Mutating a minibinder against a Cryomorphaceae RNA-binding protein

The target is an RNA-binding protein from a Cryomorphaceae bacterium.

Target sequence: MRIDKFLWCVRLFKTRTLSGEQVRLNRVFIEELPVKPSREVKPGDVVRIKRHGFDQEFEILALPKSRIGAKFVQKYLKNITPQAEIDKEAFLKIARKMTRQKGFGRPTKKDRRDMDQYLD

Starting minibinder: MSVKEIMRRLRRIVEERLKQKYPEFTLTGIRAFAMKLPDGSLFFAFFAKLESPDGTKVLEVYTTPQDEDLEELQDPNAPLEIYKLDDDQ

In silico complex, binder last:
Amino acid sequence: MRIDKFLWCVRLFKTRTLSGEQVRLNRVFIEELPVKPSREVKPGDVVRIKRHGFDQEFEILALPKSRIGAKFVQKYLKNITPQAEIDKEAFLKIARKMTRQKGFGRPTKKDRRDMDQYLD
Amino acid sequence: MSVKEIMRRLRRIVEERLKQKYPEFTLTGIRAFAMKLPDGSLFFAFFAKLESPDGTKVLEVYTTPQDEDLEELQDPNAPLEIYKLDDDQ
Repeated sequence: MRIDKFLWCVRLFKTRTLSGEQVRLNRVFIEELPVKPSREVKPGDVVRIKRHGFDQEFEILALPKSRIGAKFVQKYLKNITPQAEIDKEAFLKIARKMTRQKGFGRPTKKDRRDMDQYLD
Repeated sequence: MSVKEIMRRLRRIVEERLKQKYPEFTLTGIRAFAMKLPDGSLFFAFFAKLESPDGTKVLEVYTTPQDEDLEELQDPNAPLEIYKLDDDQ
């Protein structure tokens, strides 16, 4: 099964076109090497996906025949993302919330405490 | 070097890249965030708002870990998030 189809089937990308595009942009890795969209995958393969500012990592448990429902994904995919990458994702979600699109300005007092960071 | 000094230097690099990438846009705001990772290193994120003369708005995001060299921000394969204000976020 091609990796671009697999990633779409297990709902890691919303569309098959997007899956193929992200793989072609060298954002999908097996054994620390970027893969081609046609790369065949098998159970036991470890896939790393570069997201926006953090990585995700998964072990393939089984190959689906078609796109699966969200509640069945854990039968095919085990999330093995390191805690540091999980923490980056959570941090970026908070930072984006604090950086409101229409009201971009100073952070609130609560926002600063939640981030435990330095600001300019 | 302190976190504050590192952040100030990274901010200047980000501002210079934005000027080169968006020469006709005005930087209307920039915000920097830092967190400590489990290994004790620092992770930085910069959120920059830009506006063109015709009113087009862009939100550009840069991220770096503490242990990345400043030159790695110029790597075309480096992790870089780019968001526009019109994206569903």

Every structure and binding outcome here comes from prediction, not from experiment.

Round 1 makes M7R+R11N+A45F+D87T in the starting binder, the initial reference. Of these positions only A45, on strand 2, reaches the target, grazing its F91 and L92. Predicted binding is far weaker. No reliable complex emerges; phenylalanine may crowd the target helix, but the mutations cannot be judged separately.

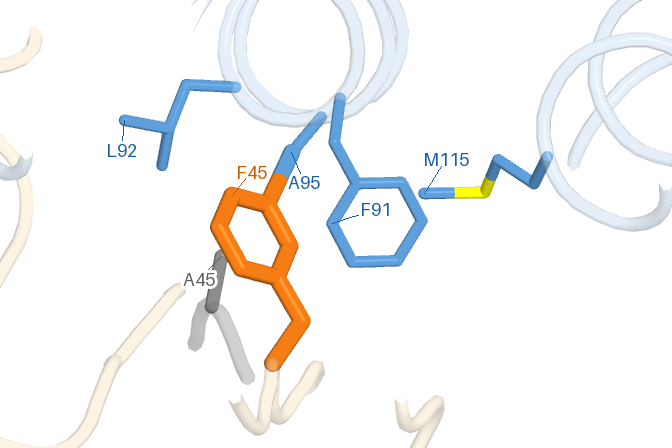
Binder A45F is shown with the old side chain gray, the new one orange, and target F91, L92, A95 and M115 blue. In every panel, a dashed line is a polar contact in that particular model; some don't hold up in repeat predictions, and the text doesn't count them.

Round 2 tries I30M on strand 1, where isoleucine brushes target F104. The mutation is expected to hurt. The binder's placement becomes uncertain, leaving no contacts to explain why.

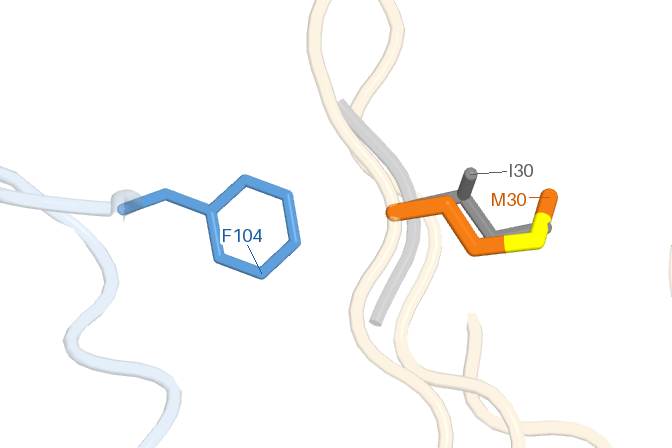
Binder I30M is overlaid on the reference pose beside target F104.

Round 3 tests M7R+F47R. Binder M7, on helix 1, has no lasting target contact, while F47, on strand 2, rests against target L92, A95, R96 and T99. The variant ranks lower. It has no dependable pose, perhaps because arginine at 47 gives up aromatic packing and brings positive charge near target R96.

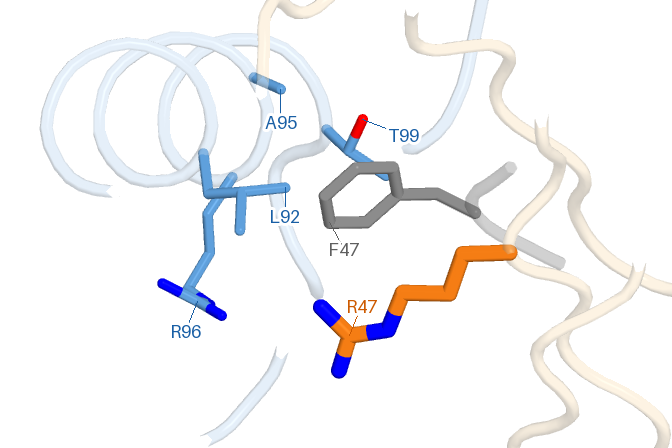
Binder F47R is overlaid on the reference pose near target L92, A95, R96 and T99.

Round 4, P38Y+F47Q, changes the same phenylalanine along with a loop proline that touches target A84. The modelled interaction gets much weaker. Again the complex is poorly defined. Both losses suggest that binder F47 matters, although neither round isolates it.

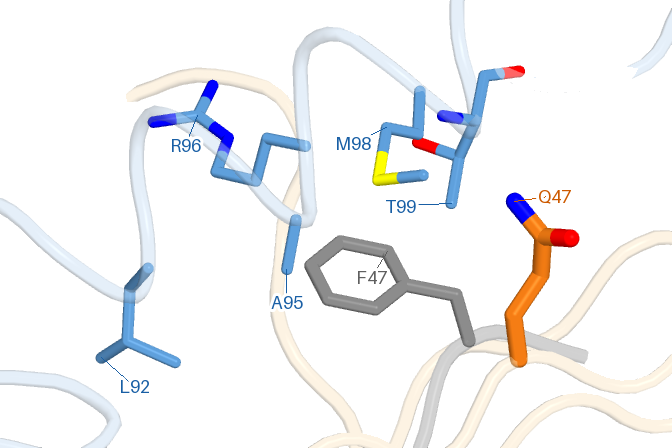
Binder F47Q appears with target L92, A95, R96, M98 and T99.

Round 5 makes A48V on strand 2, where alanine has no consistent target partner. This is predicted to boost binding and becomes the reference. Valine only grazes target F104, but the pose shifts: binder R31 trades a hydrogen bond to the backbone of target M98 for one to G103. The benefit probably comes from this reseating more than from valine's own contact.

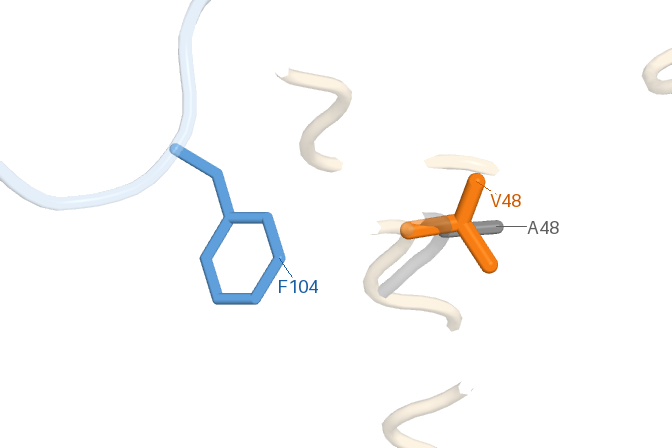
Binder A48V is shown beside target F104.

Round 6 tries V3F+P38W. Binder V3, on helix 1, lightly touches target M115, and P38 still meets target A84. The pair ranks far lower. No trustworthy pose results, and either bulky ring could be hard to accommodate.

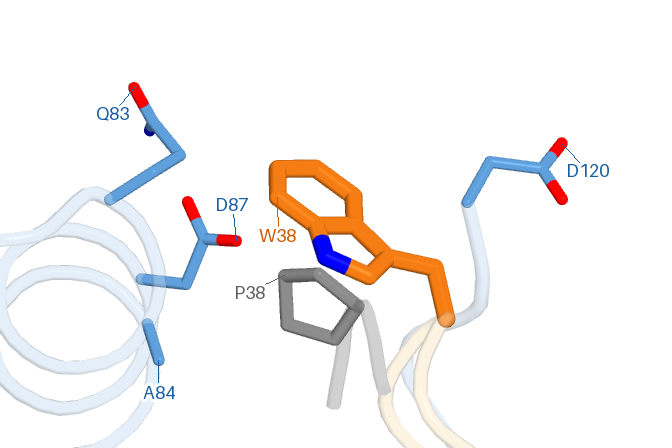
Binder P38W is superimposed on the reference pose near target Q83, A84 and D87.

Round 7 makes G29M+I30N on strand 1. Binder G29 skims target F104, G105 and P107, while I30 lies against target P107 and shares a backbone hydrogen bond with G105. Predicted binding is much weaker. The complex cannot be placed reliably; a side chain at 29 may obstruct this target loop, though I30N could contribute.

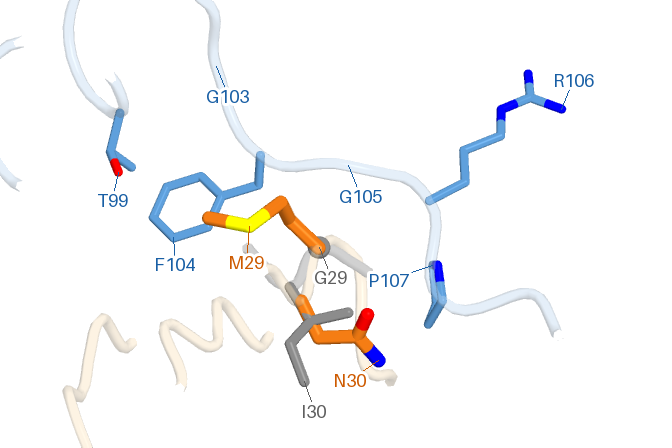
Binder G29M+I30N is overlaid on the reference pose along target G103 to P107.

Round 8 tests R31H+P38E. Binder R31, on strand 1, contacts target T99 and the G103 backbone, and P38 contacts target A84. The pair is predicted to diminish binding sharply. Without a credible pose, one can only infer that histidine lacks arginine's reach, or that glutamate sits poorly near target D87.

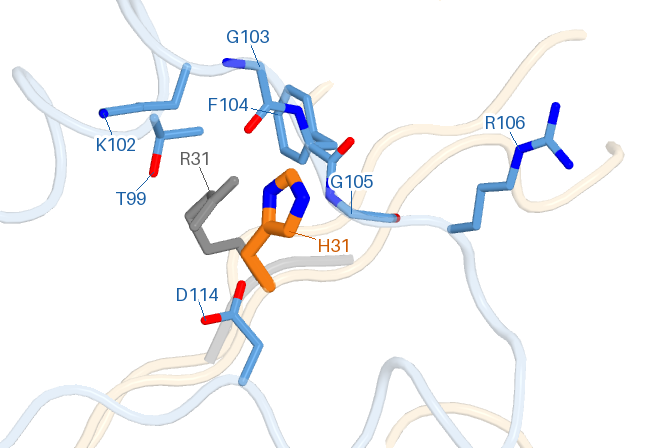
Binder R31H is superimposed on the reference pose near target T99, G103 and F104.

Round 9, P38K+L85M, replaces the proline next to target A84 and a loop leucine lying against target R96. The modelled interaction gets stronger, and both mutations are kept. K38 only brushes target Q83 and D87, whereas M85 settles against target T99, R100 and F104. Flexible methionine may fit this patch better, and lysine may suit the nearby acid, but the credit cannot be divided. Proline at 38 is evidently dispensable.

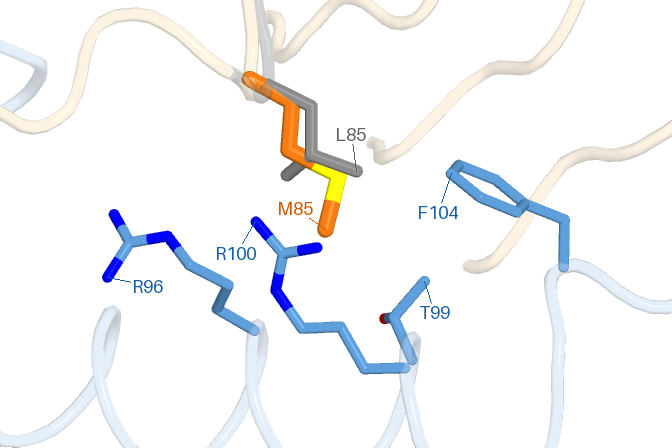
Binder L85M appears with target R96, T99, R100 and F104.

Round 10 makes M35Y on strand 1, where methionine contacts target D87 and F91. The variant ranks lower. Tyrosine keeps target F91 and reaches L119 instead of D87, while binder D86 loses its salt bridge to target R100. Fitting the rigid ring may cost contacts elsewhere.

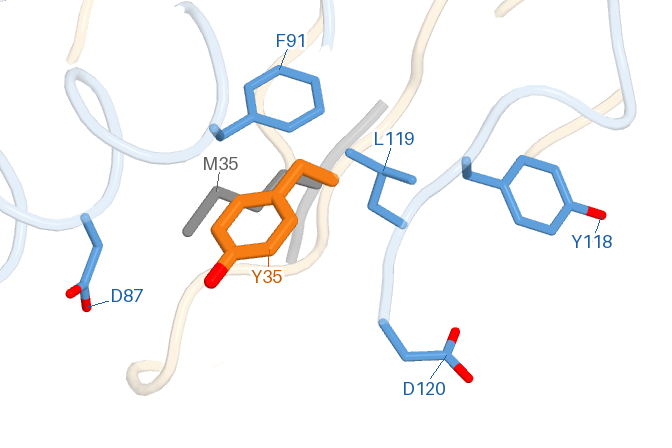
Binder M35Y is shown with target D87, F91, Y118 and L119.

Round 11 returns to I30M, with isoleucine now resting on target P107. Predicted binding is stronger, making this the reference. Methionine only skims target F104 and G105, but binder R31 gains contact with target K102, and binder F43 with target G53, as some other contacts lapse. The reversal from round 2 suggests that the effect depends on the intervening mutations, perhaps through the pose shift that accompanies A48V.

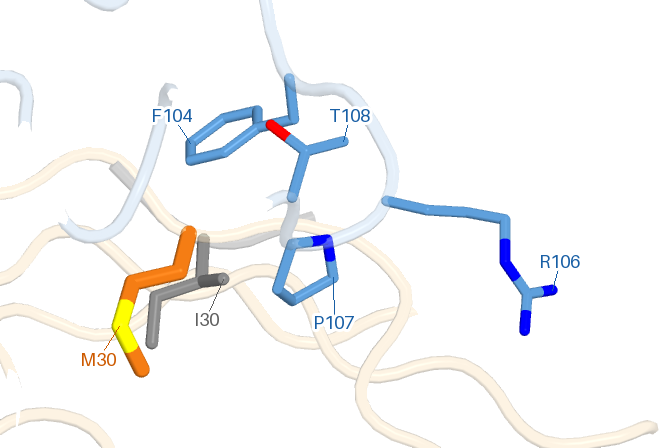
Binder I30M appears beside target F104, R106, P107 and T108.

Round 12 tries F33Q on strand 1, whose phenylalanine nestles among target F91, A95 and M98. The mutation is expected to hurt badly. No well-defined complex remains, most likely because a polar amide cannot replace the ring on this hydrophobic face of the target helix.

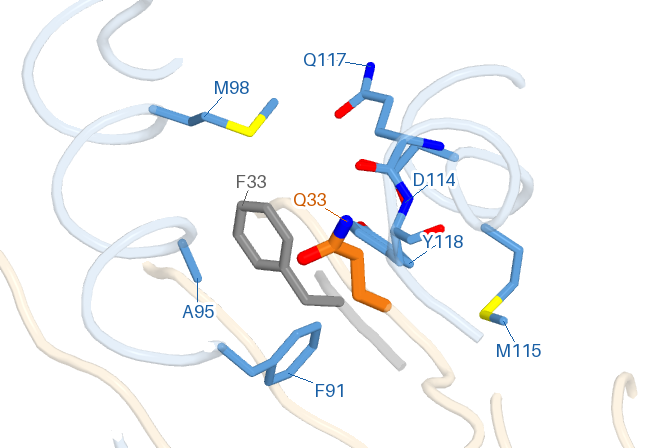
Binder F33Q is overlaid on the reference pose among target F91, A95, M98 and Y118.

Round 13 makes Y83Q in a loop, where tyrosine lies against target H52. The modelled interaction gets weaker. Glutamine still reaches that histidine, so the broader aromatic surface may be what counts. The salt bridge from binder D86 to target R100 also disappears.

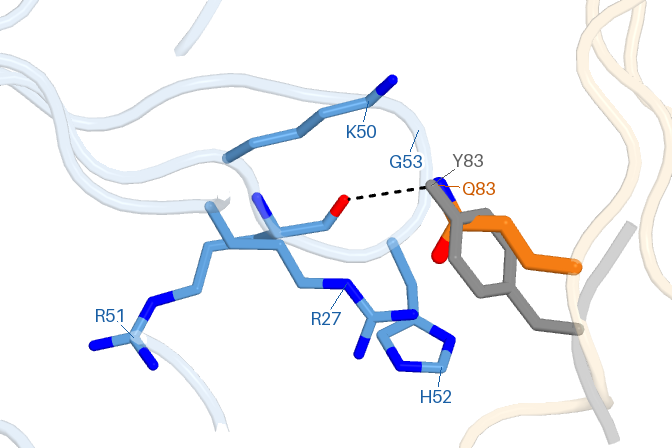
Binder Y83Q is shown with target K50, R51, H52 and G53.

Round 14 tests K49R on strand 2, where lysine leans on target F104. This is predicted to diminish binding. Arginine retains both the charge and the contact, so the local picture explains little. Changes elsewhere, including a lost salt bridge between binder E60 and target R96, may be responsible.

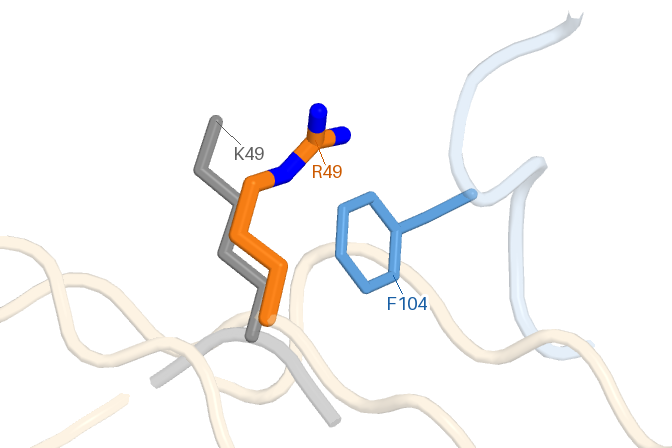
Binder K49R appears beside target F104.

Round 15 tries M85F at the loop methionine, which now touches target R96 and R100. Predicted binding is about the same, and the reference keeps methionine. The ring adds target T99 and F104, but binder V58 leaves target F104 and binder E60 loses its salt bridge. Gains and losses plausibly cancel.

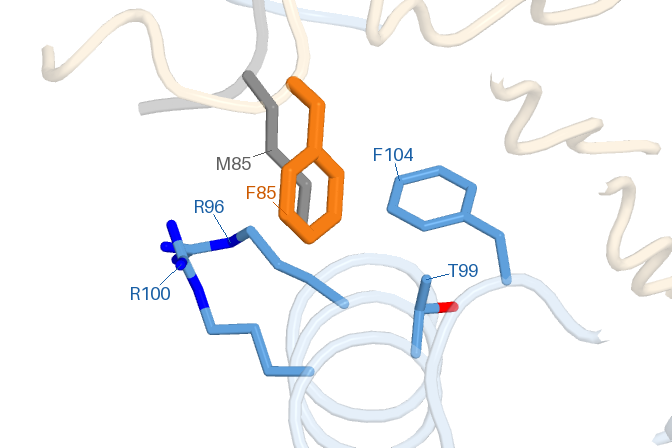
Binder M85F is shown among target R96, T99, R100 and F104.

Round 16 makes G29N at the strand 1 glycine that skims target F104, G105 and P107. The variant ranks far lower. Asparagine contacts target F104 and hydrogen-bonds to its backbone, but the pose shifts and binder R31 loses its bond to target G103. Together with round 7, this suggests that the target loop leaves little room for a side chain here, even one that adds a hydrogen bond.

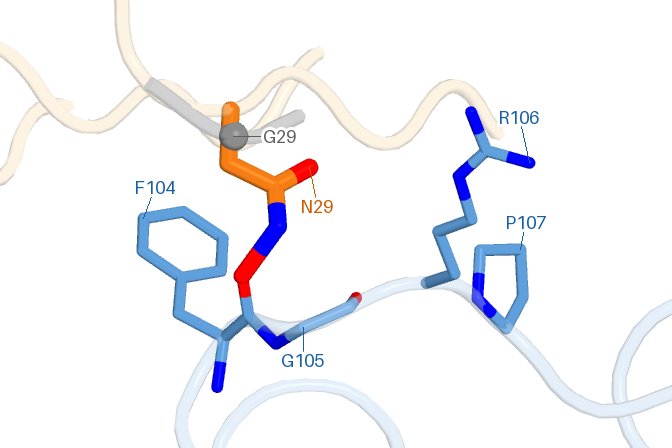
Binder G29N appears with target F104, G105, R106 and P107.

Round 17 combines R11E+T26R+F43Y+Y62E. Binder R11, on helix 1, touches target R112 and hydrogen-bonds to its backbone, while T26, on strand 1, has no regular partner. Binder F43, on strand 2, contacts target G53, K88, F91 and L92. Binder Y62, on strand 3, meets target H52, G53 and L92 and hydrogen-bonds to R96. The set is predicted to boost binding and becomes the reference.

Y43 preserves the packing against target K88, F91 and L92 and adds a hydrogen bond to the target G53 backbone. E62 forms a salt bridge with target R96, taking over from binder E60. E11 only grazes target R112 and M115, and R26 stays out of contact. The new polar pairings are plausible contributors, as is reduced repulsion near target R112, but no mutation is tested alone.

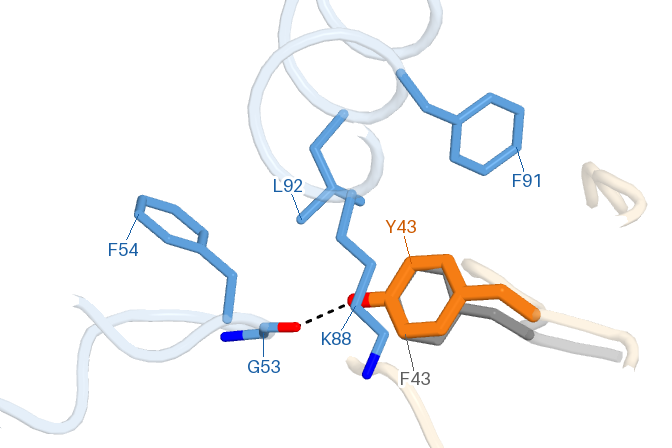
Binder F43Y is shown with target G53, F54, K88, F91 and L92.

Round 18 tests E11R+E15D+E81Q+M85Q. On binder helix 1, E11 brushes target R112 and M115, while E15 has no stable contact. Binder loop residue E81 forms a salt bridge with target K50, and M85 lies against target R96, R100 and F104. Predicted binding is far weaker. R11 now rests on target M115 and D15 remains unengaged, but Q81 loses the salt bridge and Q85 scarcely reaches target R100. These losses of charge pairing and packing are the likeliest causes, though their shares are unknown.

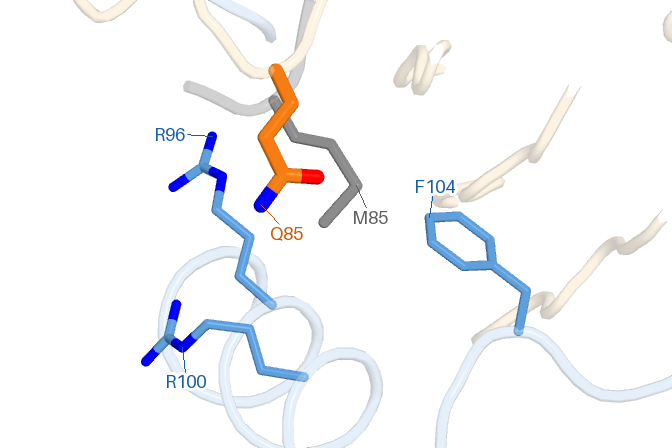
Binder M85Q appears beside target R96, R100 and F104.

The best design overall comes from round 17. It carries R11E+T26R+I30M+P38K+F43Y+A48V+Y62E+L85M, has a confidently modelled interface and ranks far higher than the starting binder.

Final minibinder: MSVKEIMRRLERIVEERLKQKYPEFRLTGMRAFAMKLKDGSLYFAFFVKLESPDGTKVLEVETTPQDEDLEELQDPNAPLEIYKMDDDQ

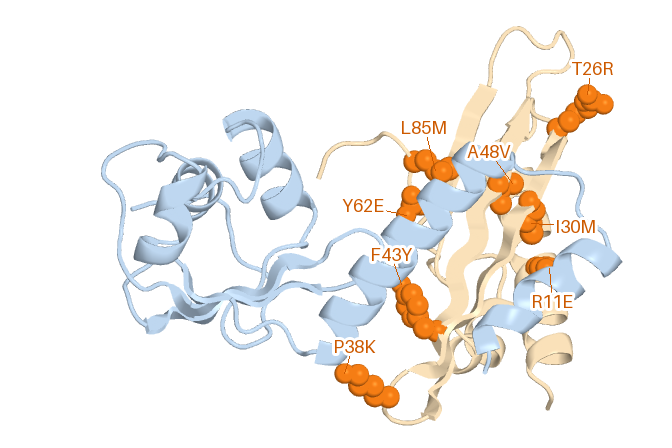
The final complex shows the target in pale blue and the binder in pale orange, with side chains that differ from the start as orange spheres.

The predictions favor a binder whose sheet lays hydrophobic side chains along the target helix from K88 to T99. Binder F33 has the clearest support, accompanied by F47, flexible M35 and Y43, which combines ring packing with a hydrogen bond. Against the target loop around F104, they favor glycine at binder position 29, a long hydrogen-bonding arginine at 31, valine at 48 and lysine at 49. Methionine at 30 is favored only in the later background.

Around this core, the models favor acidic binder residues at 62 and 81, paired with target R96 and K50, although that evidence comes from combined mutations. They also favor an aromatic ring at binder position 83 against target H52, and methionine or phenylalanine at 85. They disfavor polar replacements for the binder's rings at 33, 83 and probably 47, a side chain at 29, tyrosine at 35 and arginine at 49.